# Fitting a nanobody to a DUF3775 protein

The target is a DUF3775 domain-containing protein from Pseudomonadota, and the sequence used here may be just one domain of it.

Target: MLTISPEKICFILIKAREFDAKVEPLEEIPGSNPADDRDIEILEDFKDDPTAEELLSAIGSLNVDEQLDLLALLLIGRGDYTAEEWEEARAEAQVMRTDNIADYLMGTPNLGDLLEEGMSAFNLSCEDVNLAHL

The binder is a nanobody of 116 residues, numbered sequentially along the chain instead of by an antibody scheme.

Starting nanobody: QVQLVESGGGLVRTGGSLRLSCAASGSLRDAGSLKWYRQAPGLQREWIATIYFNGYKVYASSVEGRFTGSRENEETVYLYLNNLEPEDTAVYYCEVFDLRTGEDYWGQGTQVTVSS

This is the structural model for those sequences.
């Protein structure tokens, strides 16, 4: 069912919460994020934010099957599917997984909470996971 | 299907301000960000800002410090244009990529004209 390890999910969950804690939904200028004048890739959006770089790197280290599992878990946490509908969520994740998945994940409000909700549907908790060497 | 509509453009003097708005006709639940572009006559379209839906924001160096994006709700994003210069004259567009449909959605654009 899940090919992604709970340790990897939890590392991403914790980093997503750290990133969310630093990002406020503000109308103010961020001031600290330089940008390319022509085209911008997602890596350049976050290159001067160490918390964001850690999260993006963790997502990018996942192989395709792990990314699909993470996205399917997110869909369950969002309420689109139940845990009993894992194969349906996985099939939808296959449709949704494009070169833009990192943009979506990095921009998802409360990503960590949604992943926790998804893990809870499988009786998994990050309180029981050892993250010493992720 | 998502449709995007920009508004708030107009004629303004150098040093003036405008607020642009981008309104979606549906939920942007399967998108992570909304991007602003502009195209001046005879030039290529230029990326100017990315507004991530969790509140993170990135600006092109040409507008940083003068333009500010904000999200009113999941369907509406503003772009505040301050200290406008004649070089800011362009049609301004918003764009969203929807992961579920795999499609880019663009508005028709709103004209901003800055007079000396």
């Amino acid at each position: 069912m899940l090919t992604i390890s709970p340790e990897k999910i939890c590392f991403i969950l914790i980093k997503a919460r750290e990133f969310d804690a630093k990002v406020e939904p503000l109308e103010e200028i961020p001031g600290s994020n330089p940008a390319d004048d022509r085209d911008i890739e997602i890596l350049e959006d976050f290159k001067d934010d160490p918390t964001a770089e850690e999260l993006l790197s963790a997502i990018g280290s996942l192989n395709v099957d792990e990314q699909l599992d993470l996205l399917a878990l997110l869909l369950i946490g969002r309420g689109d599917y139940t845990a009993e509908e894992w194969e349906e969520a996985r099939a939808e994740a296959q449709v949704m997984r494009t070169d833009n998945i990192a943009d979506y994940l990095m921009g998802t409000p409360n990503l960590g909470d949604l992943l926790e909700e998804g893990m809870s549907a499988f009786n998994l908790s990050c309180e029981d996971v050892n993250l010493a060497h992720l | 299907q998502v449709q995007l509509v920009e508004s708030g453009g107009g004629l303004v003097r150098t040093g003036g301000s405008l607020r642009l708005s981008c309104a979606a006709s549906g939920s942007l639940r399967d998108a992570g960000s909304l991007k602003w572009y502009r195209q001046a006559p005879g030039l290529q379209r230029e990326w100017i800002a990315t507004i991530y839906f969790n509140g993170y924001k990135v600006y092109a160096s040409s507008v940083e410090g003068r333009f500010t994006g904000s999200r009113e709700n999941e369907e509406t994003v503003y772009l505040y244009l301050n200290n406008l210069e004649p070089e800011d004259t362009a049609v301004y567009y918003c764009e969203v990529f929807d992961l579920r449909t795999g499609e880019d959605y663009w508005g028709q654009g709103t004209q901003v004209t800055v007079s000396s």

The site spans several helices and their neighboring loops, mixing charged target residues such as D45, R78 and D103 with nonpolar ones such as F46 and M96. The nanobody meets it with its CDR1, CDR2 and CDR3 loops. All structures and binding effects here are computed, not measured, and may be mistaken. Each round makes one or two substitutions in the running best and is compared against it.

## CDR3 and CDR2 around target residues 96 to 109

What does L99W do in CDR3? It is predicted to be strongly deleterious. The binder's leucine rests against target M96, N100 and Y104, whereas the tryptophan version yields no reliable model of the complex. The large, rigid ring may simply not fit.

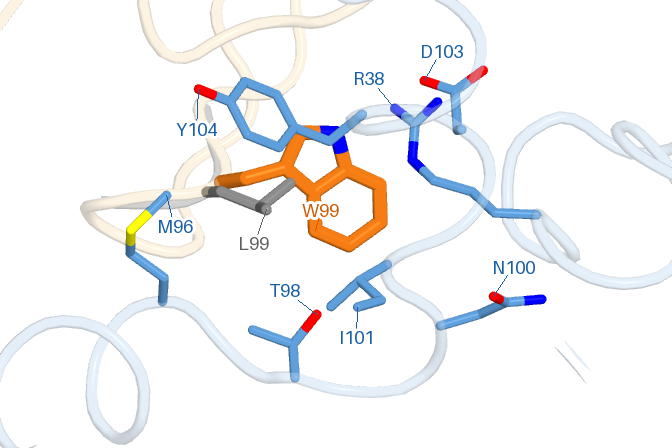
L99W near target M96, N100 and Y104, with the old side chain in gray, the new one in orange and target residues in blue. Only one of the repeated predictions is pictured each time, with dashes for its possible hydrogen bonds; the description keeps to bonds found in a majority of the models.

How does N54F fare in CDR2? This too is predicted to be strongly deleterious. Binder N54 hydrogen-bonds to the backbone of target M106 and G107, and with phenylalanine no dependable pose emerges. Exposed backbone offers polar partners, which probably suit a small amide better than a hydrocarbon ring.

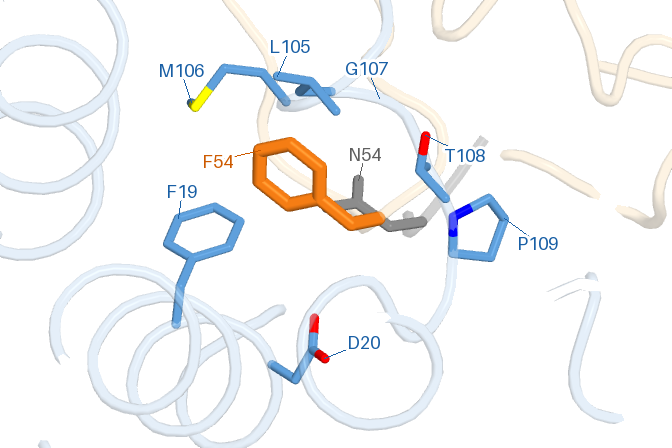
N54F beside target M106, G107 and P109.

What about F53Y and K57L together, both in CDR2? The prediction is strongly deleterious. Binder F53 lies against target P109 and binder K57 against target P30, but the altered nanobody cannot be placed with confidence. Either substitution, or both, could be responsible.

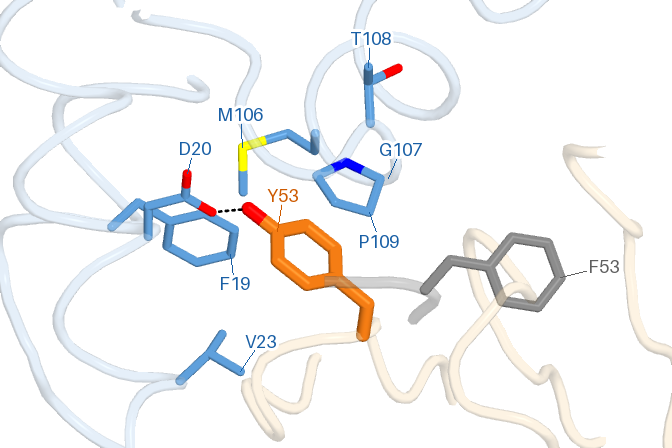
F53Y near target G107, T108 and P109.

## CDR1 and CDR2 across the site

How do D30F in CDR1 and Y59N in CDR2 work as a pair? They are predicted to be beneficial, and both enter the running best. Position 30 trades a salt bridge with target R78 for packing against L75, while staying in touch with M96; both are natural neighbors for an aromatic ring. Binder Y59 only grazes target N33 and A35, whereas N59 forms a backbone-to-backbone hydrogen bond with target I29. The nanobody also shifts, and its E95 gains a salt bridge with target R38. Neither substitution can be credited alone.

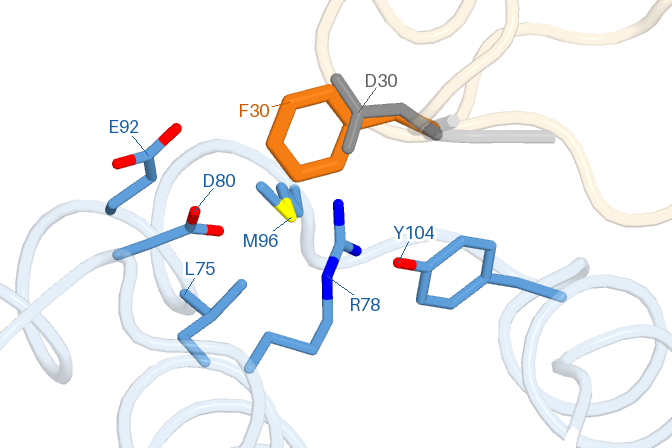
D30F among target L75, R78 and M96.

What happens with Y52I in CDR2? It is predicted to be strongly deleterious. The tyrosine hydrogen-bonds to target D45 and packs against D45, F46 and G107; with isoleucine, no trustworthy pose is found. A branched aliphatic side chain supplies neither the flat ring nor the hydroxyl, and both may matter.

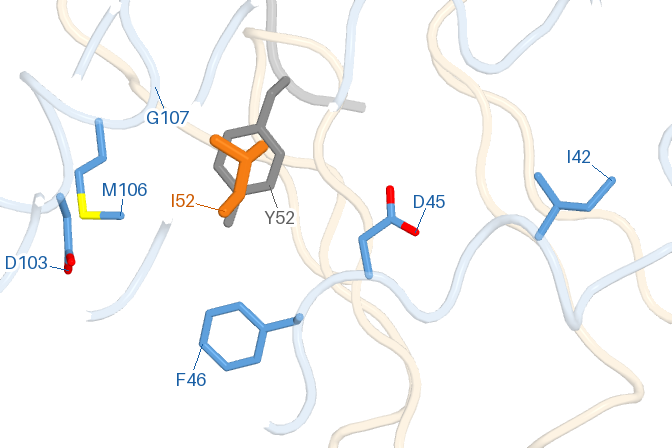
Y52I near target D45, F46 and G107.

And V58M, further along CDR2? A strongly deleterious effect is predicted. Valine nestles against target I29 and D45, while methionine finds no lasting partner. The pose moves, and binder N59 loses its bond to I29 as binder Y52 loses its packing on D45. The longer chain may disturb a snug fit.

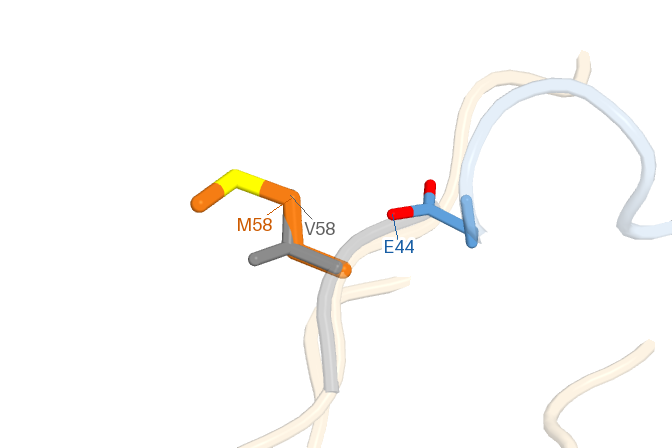
V58M near target E44, with the old binder laid onto the new pose.

What does F30I do in CDR1? It is predicted to be strongly deleterious. Phenylalanine's contacts with target L75 and M96 disappear, isoleucine makes no stable replacement, and the nanobody docks differently. Being hydrophobic seems insufficient here, and a ring's reach may be needed.

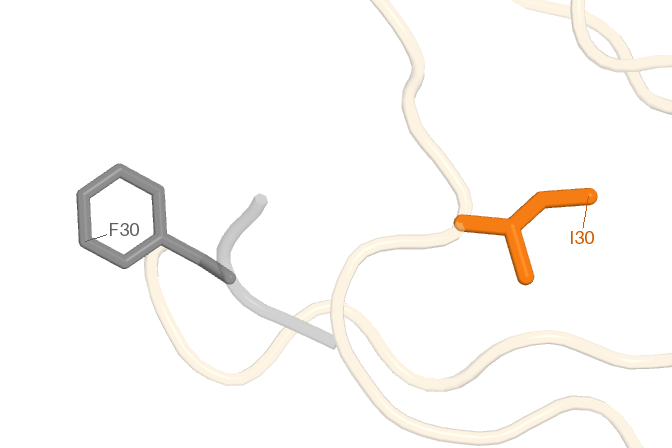
F30I, with the old binder laid onto the new pose and no target residue close enough to draw.

How about S33A, also in CDR1? This is predicted to be deleterious. Serine hydrogen-bonds to target D103, and alanine, lacking the hydroxyl, holds no consistent contact. The pose slips and binder N59 loses its bond to target I29, suggesting that a hydrogen-bond donor at 33 helps seat the nanobody.

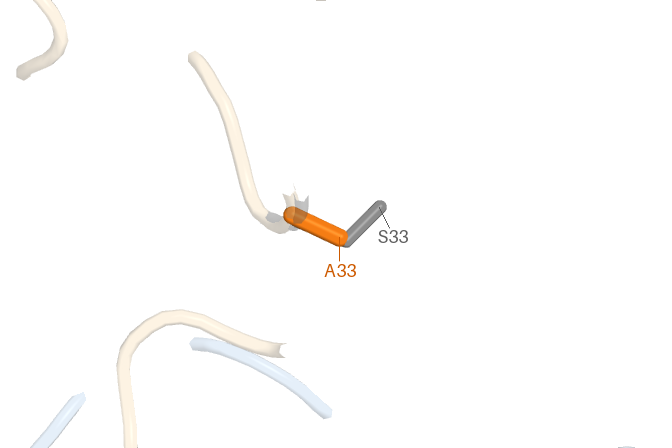
S33A, with the old binder laid onto the new pose and no target residue within drawing range.

What if CDR1 takes F30W and S33K together? The pair is predicted to be neutral and is not kept. Tryptophan retains phenylalanine's contacts with target L75 and M96 and extends to R78, E92 and Y104. Lysine replaces serine's hydrogen bond with salt bridges to target E41 and D103, but comes close to the positive R38. Elsewhere, binder K57 and N59 gain backbone bonds to target E27, while binder N54 loses contact with target P109. Gains and costs may cancel, though the two substitutions cannot be separated.

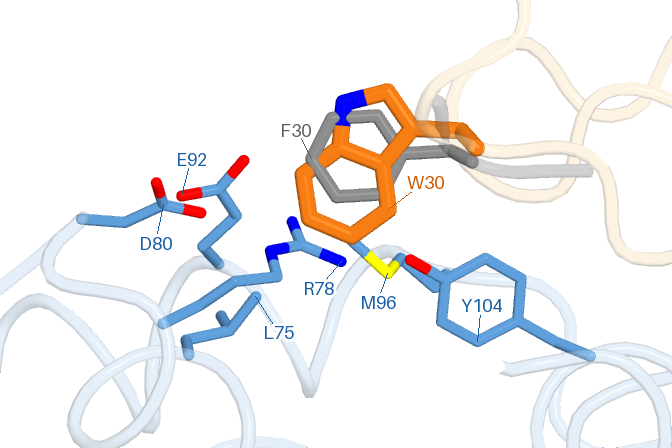
F30W among target L75, R78, E92, M96 and Y104.

Where does F30I lead when paired with N54D in CDR2? The combination is predicted to be deleterious. The nanobody adopts another pose, in which position 30 has left target L75 and M96, position 54 has left M106, G107 and P109, and neither has a steady partner. Aspartate lacks asparagine's side-chain hydrogen-bond donor, but F30I is already unfavorable alone, so N54D's own effect is unclear.

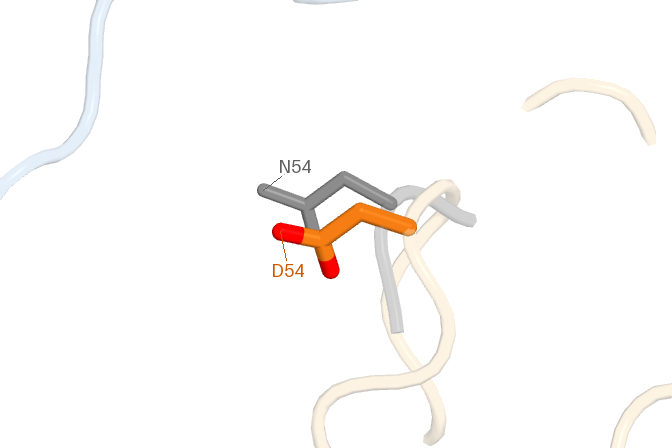
N54D, with the old binder laid onto the new pose and no target residue near enough to show.

What comes of A31F in CDR1? It is predicted to be strongly deleterious. Alanine only brushes target Y104, and phenylalanine leaves the complex without a credible pose. So light a contact explains little, although the ring could crowd the target or distort the loop.

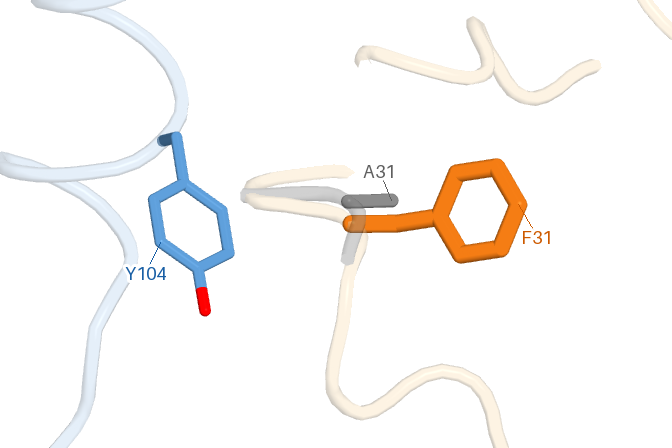
A31F beside target Y104.

## CDR3 and CDR2 along the helices and loops

How does F97H fare in CDR3? The predicted effect is neutral, so phenylalanine stays. It packs against target R38 and N100, while histidine keeps the R38 packing and hydrogen-bonds to target R38 and D99. Binder N54 also loses touch with target P109. This polar patch appears to accept either ring.

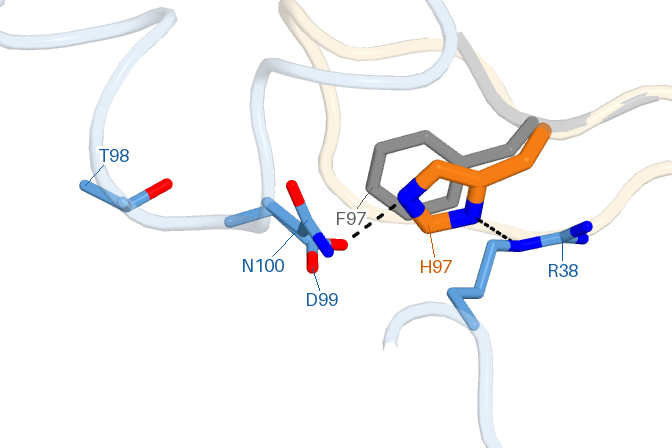
F97H near target R38, D99 and N100.

What about V58L in CDR2? It is predicted to be deleterious. Leucine touches target I29 and D45 just as valine does, but binder Y52 stops packing against D45. The same loss accompanies methionine, which suggests that extra length at 58 unsettles the neighboring tyrosine.

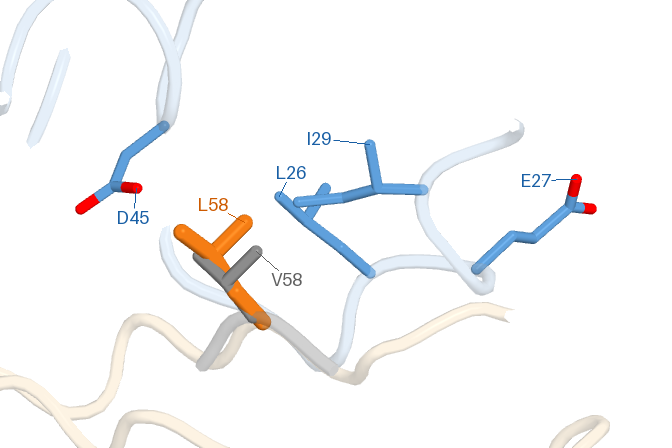
V58L near target I29 and D45.

What does L99N do in CDR3? It is predicted to be beneficial and joins the running best. Leucine at this stage packs against target L71, M96, N100, I101 and Y104, and asparagine exchanges all that for a hydrogen bond to target T98. The contacts alone do not explain the gain. Taken with the tryptophan result, it suggests that a compact polar residue suits this spot better than bulk.

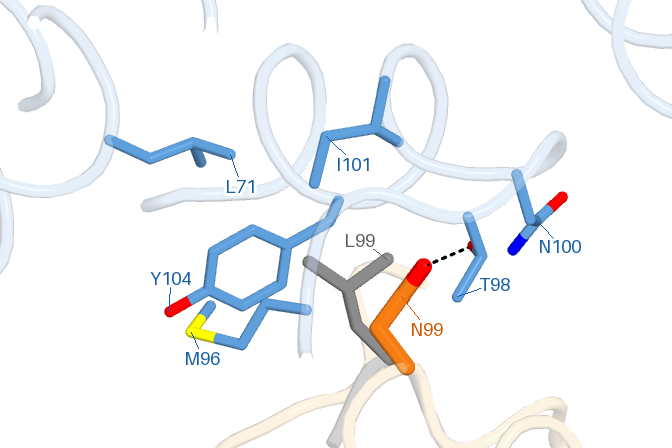
L99N near target M96, T98, N100 and Y104.

## CDR2 around target D45

What happens with T50K in CDR2? This substitution is predicted to be beneficial and is carried forward. Threonine scarcely reaches target D45, whereas lysine forms salt bridges with target E41, D45 and D103. A long, positive side chain complements this acidic cluster, which probably explains the gain. Binder Y52 adds packing against target D103 and M106, binder Y56 trades target V23 for E27, and binder E95 loses its bridge to target R38.

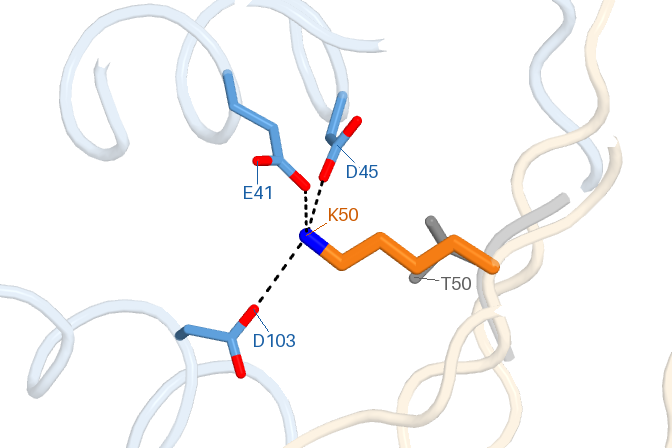
T50K among target E41, D45 and D103.

And Y52G, in the same loop? It is predicted to be strongly deleterious. Tyrosine's hydrogen bond to target D45 and its broad packing give way to a faint contact with G107. The pose shifts, and although binder N54 and Y56 find new packing, binder K35 and K50 both lose their salt bridges to target E41. As with isoleucine, the result suggests that the tyrosine anchors its surroundings.

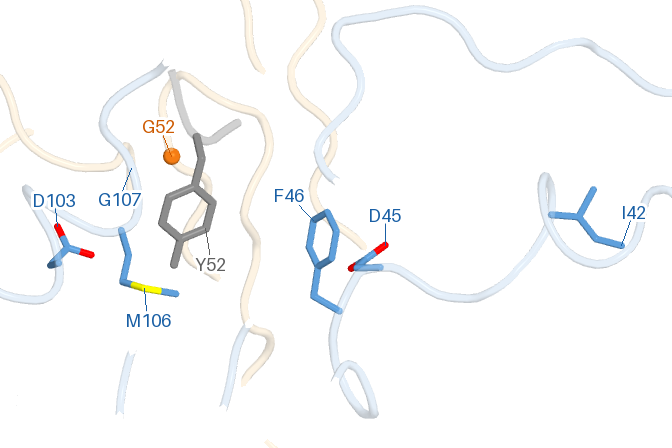
Y52G near target D45, F46, D103, M106 and G107.

## The whole interface

The best design overall carries D30F, T50K, Y59N and L99N. It is predicted to bind far better than the starting nanobody, and its interface is modelled with confidence.

Final nanobody: QVQLVESGGGLVRTGGSLRLSCAASGSLRFAGSLKWYRQAPGLQREWIAKIYFNGYKVNASSVEGRFTGSRENEETVYLYLNNLEPEDTAVYYCEVFDNRTGEDYWGQGTQVTVSS

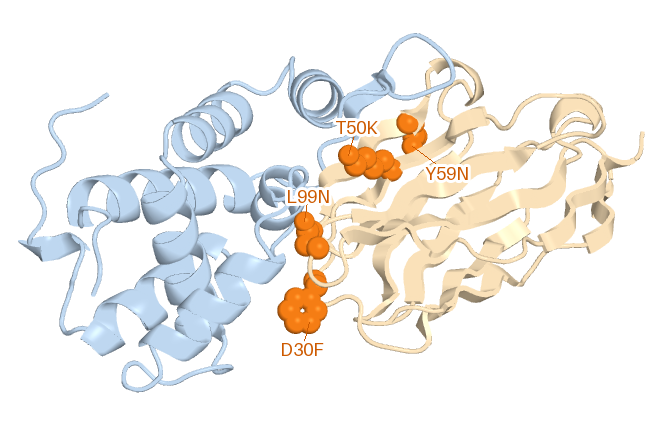
The final complex, with the target in pale blue, the binder in pale orange and side chains that differ from the start as orange spheres.

The predictions favor a binder that answers the target's acidic E41, D45 and D103 with lysine at 50, next to tyrosine at 52 and with a hydrogen-bond donor at 33. They favor an aromatic ring at 30 against target M96, asparagine at 54 against the backbone of target M106 and G107, and a compact polar residue at 99 beside target T98. Valine is preferred at 58, where binder K57 and N59 on either side pair with the backbone of target P25, E27 and I29. Position 97 accepts phenylalanine or histidine.

The changes they disfavor are large rings at 31, 54 or 99, longer chains at 58, isoleucine at 30, alanine at 33, and the loss of the tyrosine at 52.